The target is large ribosomal subunit protein bL12.

Target sequence: MELAELVKAMEKKFGVSAAVPMMAGGAAGAGEEKTEFDVLLKAAGGQKINVIKAVREITSLGLKEAKDLVEGAPKVVREKVKKVEAEEMKKKLEEAGATAELQ

Starting binder sequence: SPMTKEEINADYMIVSNLYENLKAVIKEFEKNGGKKSSDEYKEMIYYLKLAAKFMDKYIRMFEEAEAAQ

Predicted complex (target, then binder):
Amino acid sequence: MELAELVKAMEKKFGVSAAVPMMAGGAAGAGEEKTEFDVLLKAAGGQKINVIKAVREITSLGLKEAKDLVEGAPKVVREKVKKVEAEEMKKKLEEAGATAELQ
Amino acid sequence: SPMTKEEINADYMIVSNLYENLKAVIKEFEKNGGKKSSDEYKEMIYYLKLAAKFMDKYIRMFEEAEAAQ
């Protein structure tokens, strides 16, 4: 089955398109000074395969698990990481084209 | 002819958007009382899995294109 056939079938059967999914608004949070952070993948961006590679490096997850994590964004990729390491992970995700936050 | 990394990523993004939009349709179907035993649900799951296979294929193709560099 070719990609064009898949696109046409899914559009016809389910009314779905290849358009970018709409994002929901985020909740605001007030923070205290922290020594550990969660690394949030907020949005994967337009270079998802590069982001999947970055997530595998950060998490040591297998390809399938990293793919599922990136496709499930926004999603926490690492929890309770010290500030310096968390900033490095955020930078790697951003260099791959993602939007990331420390929480 | 072989696809470039850029072309592979573009096709991945197409399938990824379809996959995510179908997930939203499935979620709404369940929220509205749709049954997992229905033919409609089974067909949606079939296409979700098919889209996932396309995404896996494009990741492999991207990795192969990188290795050929």
């Amino acid at each position: 089955m070719e990609l064009a056939e898949l696109v046409k079938a899914m559009e016809k059967k389910f009314g779905v398109s290849a358009a970018v999914p709409m994002m929901a608004g985020g909740a605001a949070g007030a923070g205290e000074e922290k020594t550990e952070f969660d690394v949030l993948l907020k949005a994967a961006g337009g270079q998802k395969i590069n982001v999947i590679k970055a997530v595998r490096e950060i998490t040591s997850l297998g390809l399938k698990e990293a793919k599922d994590l990136v496709e499930g964004a926004p999603k926490v990729v690492r929890e309770k990481v010290k500030k310096v390491e968390a900033e490095e992970m955020k930078k790697k995700l951003e260099e791959a084209g993602a939007t990331a936050e420390l929480q | 002819s072989p696809m470039t990394k850029e072309e592979i990523n573009a096709d991945y993004m197409i399938v990824s958007n379809l996959y995510e939009n179908l997930k939203a349709v499935i979620k709404e179907f369940e929220k509205n009382g749709g049954k997992k035993s229905s033919d409609e649900y089974k067909e949606m799951i079939y296409y979700l899995k098919l889209a996932a296979k396309f995404m896996d294929k494009y990741i492999r193709m991207f990795e192969e294109a990188e290795a050929a560099q």

All structures and binding outcomes here are computed predictions, not measurements.

## Design 1: D11F

Asp11, in the binder's first helix, rests against target Leu3. Is the D11F variant predicted to retain, exceed or fall short of the starting design's binding?

Prediction: It roughly retains it. Phe11 also touches Leu3, and binder Tyr12 gains contact with target Ile52, but the hydrophobic ring seems to add little. The starting design remains the current lead.

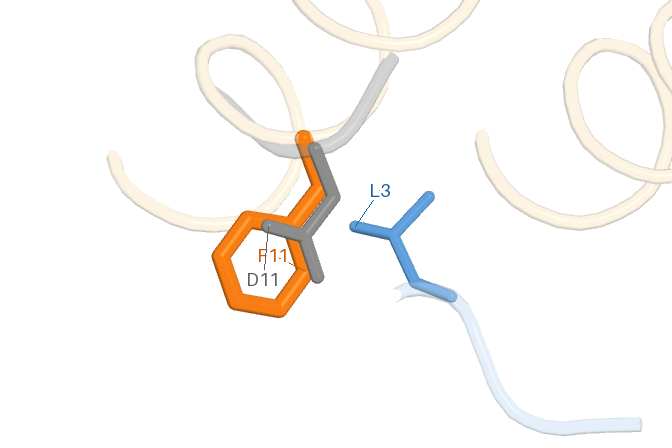
D11F beside target Leu3, with the old side chain gray, the new one orange and target residues blue. Only one of the repeated predictions is pictured each time, with dashes for its possible hydrogen bonds; the discussion ignores those that don't recur across predictions.

## Design 2: E20L

Binder Glu20, in the first helix, touches target Pro21 and lies near the like-charged target Glu71. Is the expected effect of E20L on affinity enhancing, neutral or detrimental?

Prediction: Enhancing. The binder shifts, with Leu20 against target Pro21 and Glu57, and binder Tyr12 moving from target Lys48 to Arg56 and Leu63. Relief of charge repulsion is a likely reason. This becomes the current lead.

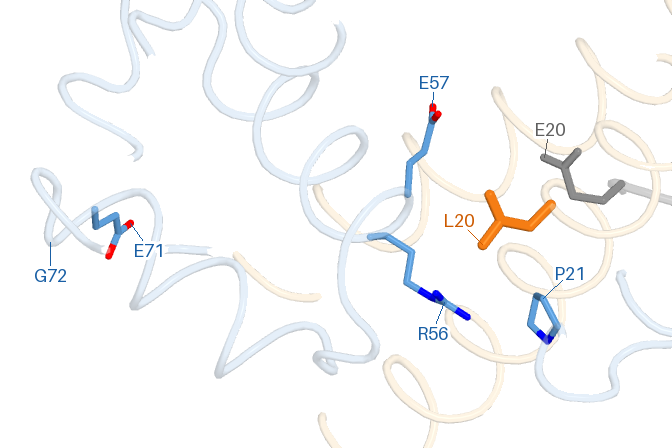
E20L with target Pro21, Arg56, Glu57 and Glu71.

## Design 3: F62H

Phe62, in the binder's second helix, lies against target Leu63, Lys64 and Lys67. Should F62H be considered a predicted gain-of-binding variant?

Prediction: Yes, it gains binding. In a shifted pose, His62 touches target Ile49 and hydrogen-bonds to Lys53. A ring that can also accept a hydrogen bond may suit this lysine-rich surface better than a nonpolar one. The edit is carried forward.

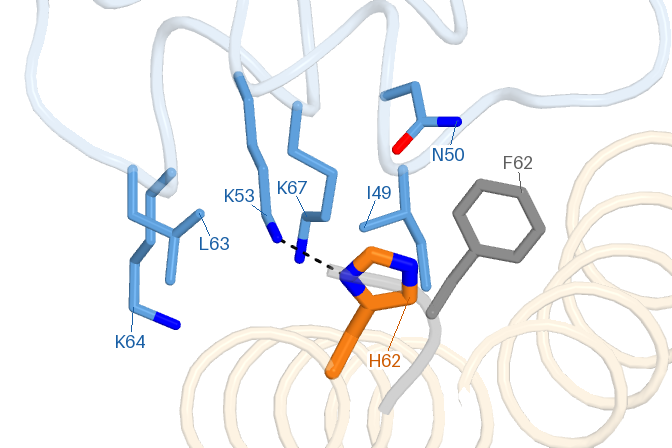
F62H with target Ile49, Lys53, Leu63, Lys64 and Lys67.

## Design 4: M13K/E66K

Binder Met13 contacts target Gly46 and Lys48, while binder Glu66 forms a salt bridge with target Lys53. Would M13K/E66K be expected to compromise the binder's hold?

Prediction: Yes, it likely would. The binder moves, and its Lys13 pairs with target Glu101, but its Lys66 finds no lasting partner. Reversing a charge beside target lysines may cost more than the new bridge returns, though the edits' effects cannot be separated. Neither is kept.

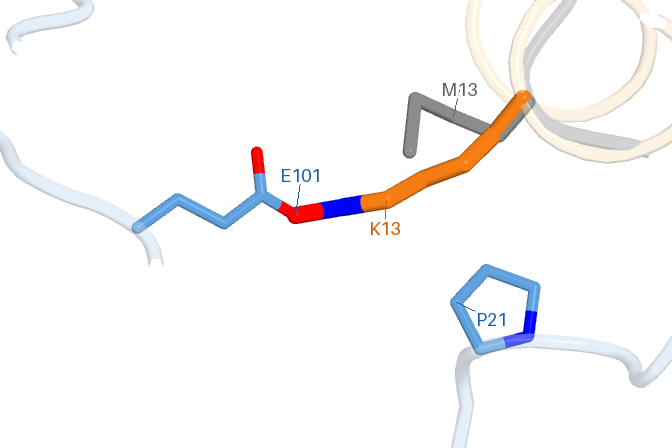
M13K with target Pro21 and Glu101, the old binder overlaid on the new pose.

## Design 5: M13A/N21I/E43M

Binder Met13 touches target Gly46 and Lys48. Binder Asn21 meets target Val16 and hydrogen-bonds to the backbone of Ser17 and Ala19, while binder Glu43 pairs with target Lys13 and touches Phe14. Does M13A/N21I/E43M represent an improvement in modelled binding?

Prediction: No, a large regression. The binder cannot be placed reliably, so its new contacts are unknown. Nonpolar side chains cannot supply the old hydrogen bonds or salt bridge, which may contribute. The current lead stands.

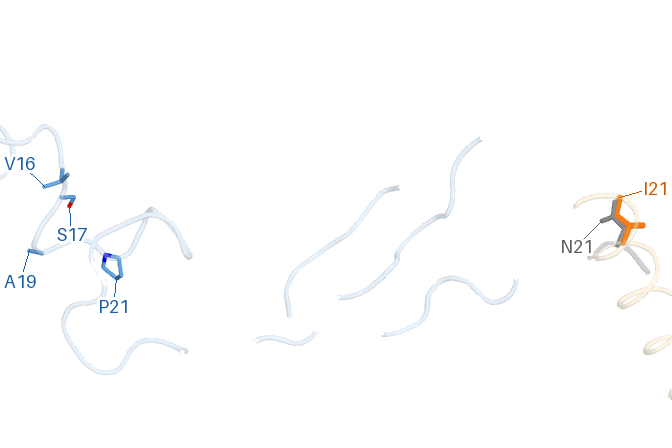
N21I with target Val16, Ser17, Ala19 and Pro21.

## Design 6: E43D/M44I/E63D

In the binder's second helix, Glu43 pairs with target Lys13, both Glu43 and Met44 touch target Phe14, and Glu63 pairs with target Arg56. What is the computed effect of E43D/M44I/E63D on binding?

Prediction: Positive. Asp43 and Ile44 keep the same partners. As the pose shifts, Asp63 bridges to target Lys48 and Lys67, despite nearby Glu71, and binder Ser16 hydrogen-bonds to target Arg56. This rearranged polar network may explain the gain, but no edit can be credited alone. All three are kept.

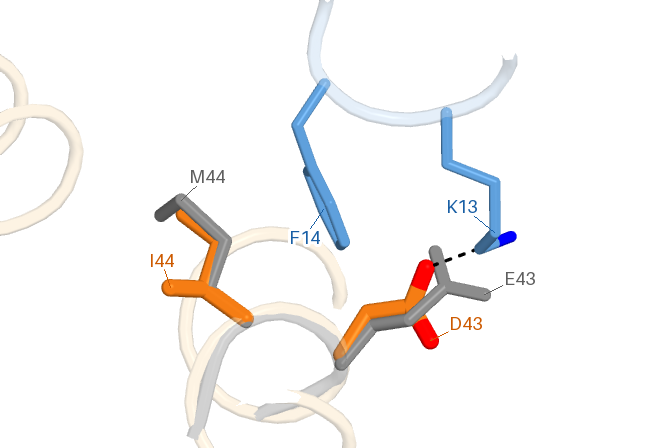
E43D/M44I with target Lys13 and Phe14, the old binder overlaid on the new pose.

## Design 7: N9Q/M13Q/V25K

These first-helix binder residues only graze the target: Asn9 at target Leu63 and Lys64, Met13 around target Arg56 and Gly62, and Val25 at target Val16. Is N9Q/M13Q/V25K expected to retain, exceed or fall short of the current lead's binding?

Prediction: It approximately retains it. In a shifted pose, Gln9 and Lys25 hydrogen-bond to the target backbone at Ile49 and Phe14 respectively, and Gln13 meets target Gly46 and Lys48. Binder Ser16 loses its bond to target Arg56, so gains and losses may cancel. The edits are dropped.

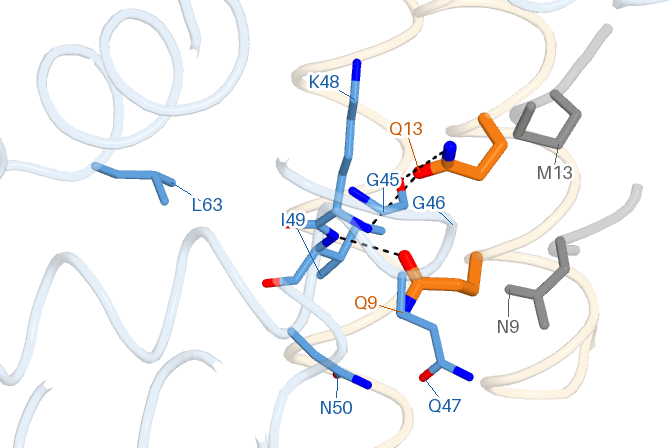
N9Q/M13Q with target Gly46, Gln47, Lys48, Ile49 and Leu63.

## Design 8: I8V/L18F/A52H

Binder Leu18 nestles among target Val7, Met10, Ser17 and Ala18. Binder Ile8 and Ala52 just brush target Leu63 and Lys53, respectively. How should the predicted effect of I8V/L18F/A52H on affinity be classified: enhancing, neutral or detrimental?

Prediction: Strongly detrimental. No dependable arrangement of the complex emerges. The bulkier rings at binder positions 18 and 52 could crowd the interface, but this is conjecture. The current lead is unchanged.

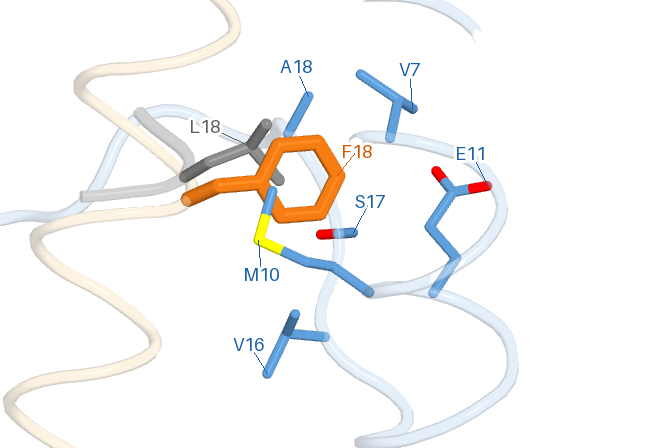
L18F with target Val7, Met10, Ser17 and Ala18.

## Design 9: L18K/A52D

Binder Leu18 again starts against target Val7, Met10, Ser17 and Ala18, with binder Ala52 at the fringe of target Lys53. Should L18K/A52D count as a gain-of-binding variant when modelled?

Prediction: Yes, it gains binding. Lys18 still touches target Met10 and adds a salt bridge to Glu11, while Asp52 pairs with target Lys53. Matching the target's charges probably helps, with lysine's hydrocarbon stem preserving some packing. Either edit could be responsible, and both join the current lead.

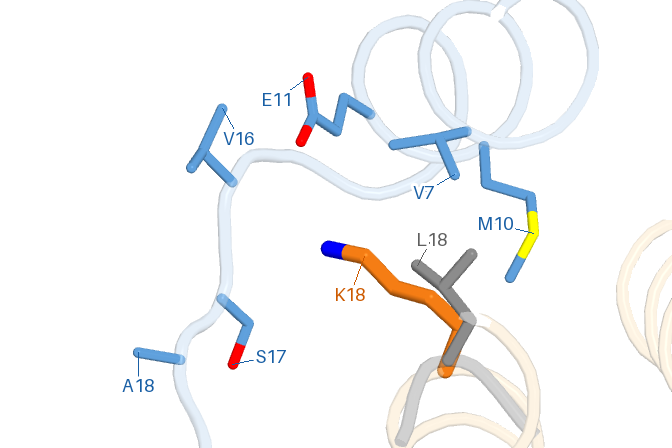
L18K with target Val7, Met10, Glu11 and Ala18.

## Design 10: N9Q

Binder Asn9 now hydrogen-bonds to the backbone of target Leu63. Would N9Q likely compromise the binder's predicted hold?

Prediction: Unlikely; the hold would probably tighten. Gln9 loses that bond and only skims target Leu63 and Lys64, so the contacts do not explain the gain. The edit, part of a neutral combination in Design 7, is now carried forward.

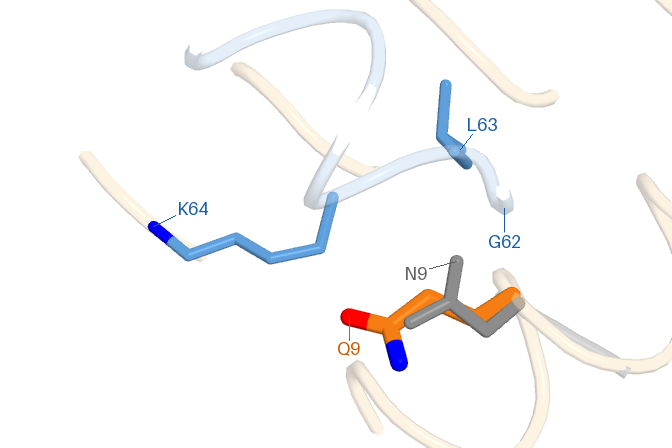
N9Q with target Gly62, Leu63 and Lys64.

## Design 11: I59F

Ile59, in the binder's second helix, sits against Ile49, Ile52 and Lys53 on a target helix. Does I59F improve computed binding?

Prediction: No, it is a large regression. Phe59 keeps target Ile49 and Ile52 but trades Lys53 for Leu63 and Lys67. Binder Ser16, Asn17 and Leu20 each lose an interaction with target Arg56, suggesting that the bulky ring disturbs how the neighbouring helix sits. Ile59 stays.

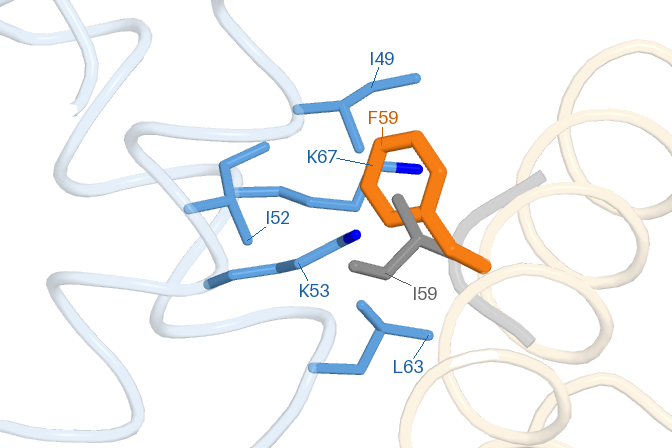
I59F with target Ile49, Ile52, Lys53, Leu63 and Lys67.

## Design 12: M13A/I59V

Binder Met13 has only glancing contact with target Arg56 and the Ser60 to Gly62 loop, while binder Ile59 meets target Ile49, Ile52 and Lys53. What, is the expected effect of M13A/I59V on binding?

Prediction: Negative. Ala13 makes no consistent contact, and Val59 keeps target Ile49 and Ile52 but loses Lys53. Reduced packing at either position may be the cause. Neither edit is kept.

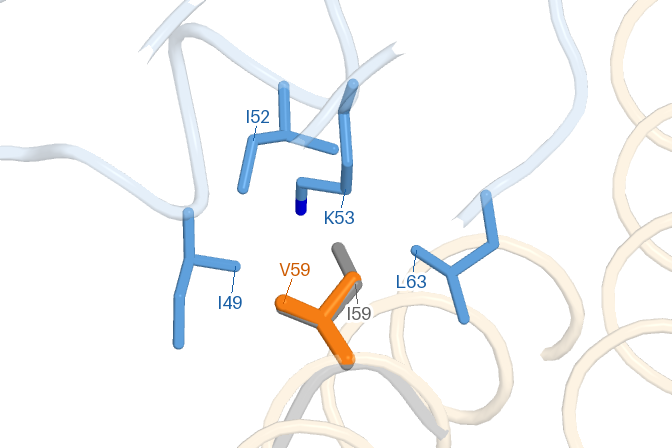
I59V with target Ile49, Ile52, Lys53 and Leu63.

## Design 13: L50S

Leu50, in the binder's second helix, covers target Met1 and Leu6. Does L50S retain, exceed or fall short of the current lead's predicted binding?

Prediction: It falls short. Ser50 reaches only Leu6, and binder Lys23 loses its packing against target Glu57. A small polar side chain probably shields the hydrophobic start of the target chain poorly. Leu50 stays.

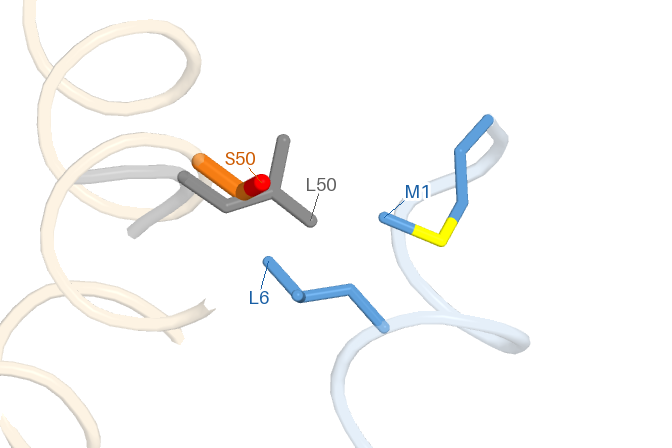
L50S with target Met1 and Leu6.

## Design 14: L20K

Binder Leu20 now lies along target Arg56 and Glu57. Is L20K enhancing, neutral or detrimental for modelled affinity?

Prediction: Detrimental. The binder shifts, leaving Lys20 near the like-charged target Lys48 and parting binder Ser16 from target Arg56. Since glutamate also fares worse than leucine here, this position appears to prefer a nonpolar side chain to either charge. The edit is dropped.

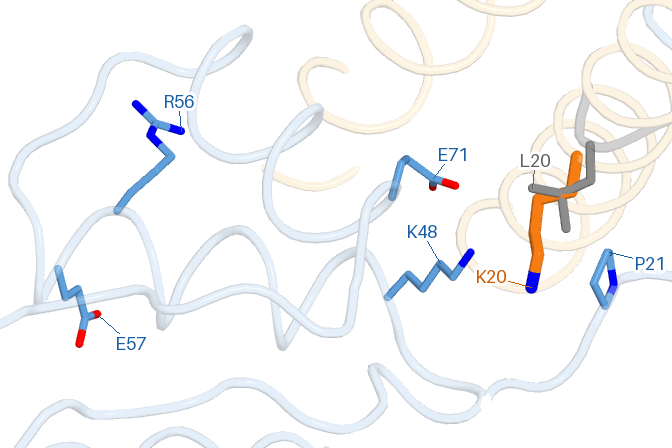
L20K with target Lys48, Arg56, Glu57 and Glu71.

## Design 15: L22W/H62W

Binder Leu22 touches target Met10 and Phe14. Binder His62 rests on target Leu63, Lys64 and Lys67, hydrogen-bonding to the last. Should L22W/H62W be expected to gain binding?

Prediction: No, it loses a great deal. The binder's placement is too uncertain to assign contacts. Tryptophan may be too large for one or both sites. The current lead stands.

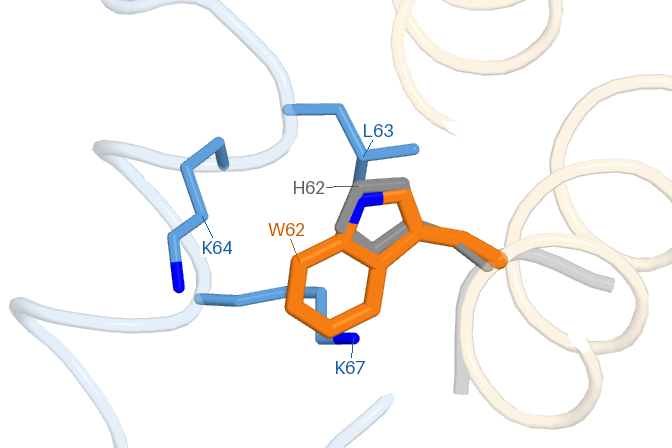
H62W with target Leu63, Lys64 and Lys67, the variant overlaid on the earlier pose.

## Design 16: D11E/N17Q/F54Y

Binder Asp11 touches target Leu3, binder Asn17 hydrogen-bonds to target Arg56, and binder Phe54 spans target Met1, Glu2, Leu3 and Leu6. Would D11E/N17Q/F54Y likely loosen the modelled hold?

Prediction: Yes, it probably would. The binder adopts a different pose in which none of the new residues keeps a stable target contact. Each edit is conservative, but the extra length or the added hydroxyl may upset a close fit. None is kept.

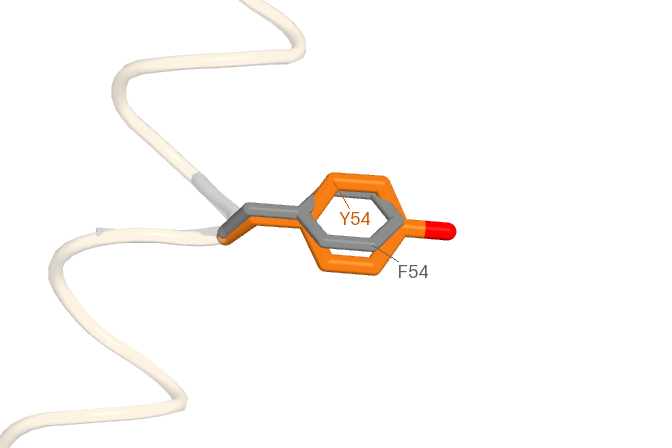
F54Y, the old binder overlaid on the new pose, with no target residue near enough to draw.

## Design 17: Y19F/K23W

Tyr19 and Lys23, in the binder's first helix, both touch target Glu57, and Lys23 forms a salt bridge with it. Does Y19F/K23W represent an improvement in predicted binding?

Prediction: No, a severe regression, with no trustworthy pose to inspect. Removing a hydroxyl and a positive charge beside an acidic residue is a plausible cause, though each edit's share is unknown. The current lead is unchanged.

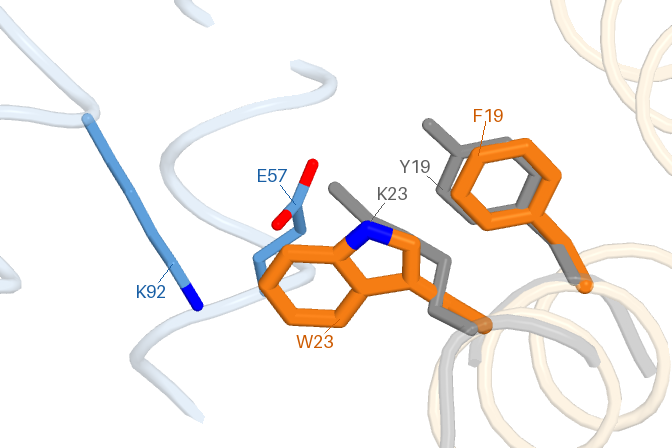
Y19F/K23W with target Glu57 and Lys92, the variant overlaid on the earlier pose.

## Design 18: L20E/I44M/D63E

Binder Leu20 contacts target Arg56 and Glu57, binder Ile44 touches target Phe14, and binder Asp63 pairs with target Lys48 and Lys67. L20E/I44M/D63E restores their starting residues. What is its computed effect on binding?

Prediction: Negative, and strongly so. Met44 still meets Phe14, but in the shifted pose Glu20 lies near target Glu71, and Glu63 takes over target Arg56 from binder Ser16. Renewed repulsion would fit Design 2, although the other edits may contribute. None is kept.

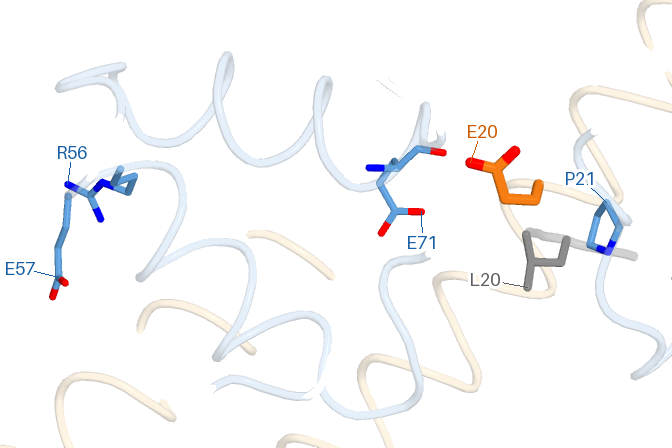
L20E with target Pro21, Arg56, Glu57 and Glu71.

## Design 19: K23R

Binder Lys23 lies against target Glu57 and forms a salt bridge with it. Is K23R predicted to retain, exceed or fall short of the current lead's binding?

Prediction: It falls far short. Arg23 keeps the bridge but loses the packing and comes near the positive target Lys92. Repulsion may play a part, though the contacts hardly explain so large a loss. Lys23 stays.

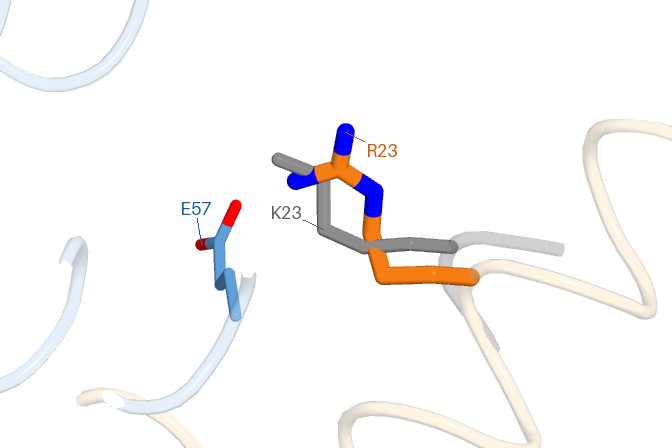
K23R with target Glu57.

## What the predictions favor

Design 10 is the best overall, with a confidently modelled interface and far better predicted binding than the start. It carries N9Q/L18K/E20L/E43D/M44I/A52D/F62H/E63D.

Final binder sequence: SPMTKEEIQADYMIVSNKYLNLKAVIKEFEKNGGKKSSDEYKDIIYYLKLADKFMDKYIRMHDEAEAAQ

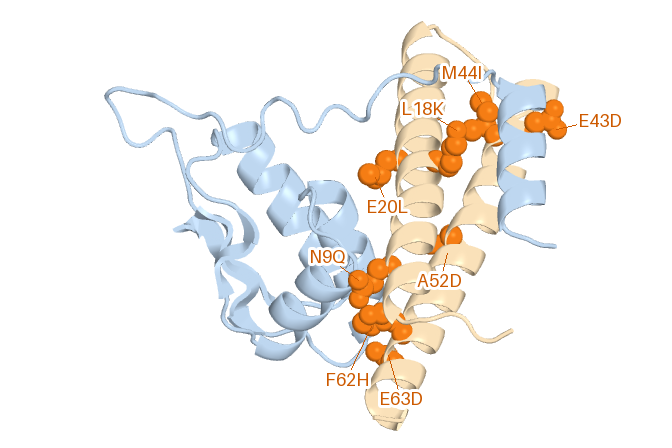
The whole final complex, with the target pale blue, the binder pale orange and side chains that differ from the start as orange spheres.

Against the target's N-terminal helix, the predictions favor hydrophobic cover. Binder Leu22, Ile44, Tyr47, Leu50 and Phe54 supply it across target Leu3, Leu6, Met10 and Phe14. Complementary charges border this patch, with binder Lys18 facing target Glu11 and binder Asp43 facing target Lys13.

On the target's lysine-rich surface, they favor a medium-sized aliphatic residue, binder Ile59, against target Ile49 and Ile52, and a polar ring, binder His62, beside target Lys67. Binder Asp52, Asp56, Asp63 and Glu66 pair with the surrounding lysines, though none is tested alone. Around target Arg56 and Glu57, the preferred binder offers hydrogen bonds from Ser16 and Asn17, nonpolar Leu20, and lysine rather than arginine at position 23. Binder Gln9 is also favored, for no evident structural reason.

The predictions disfavor a charge at binder position 20, serine at 50 and phenylalanine at 59. Combined edits also caution against large rings at 18, 22, 23 and 52, and tryptophan at 62. Even conservative edits can weaken predicted binding, so each needs judging by how the whole binder sits afterwards.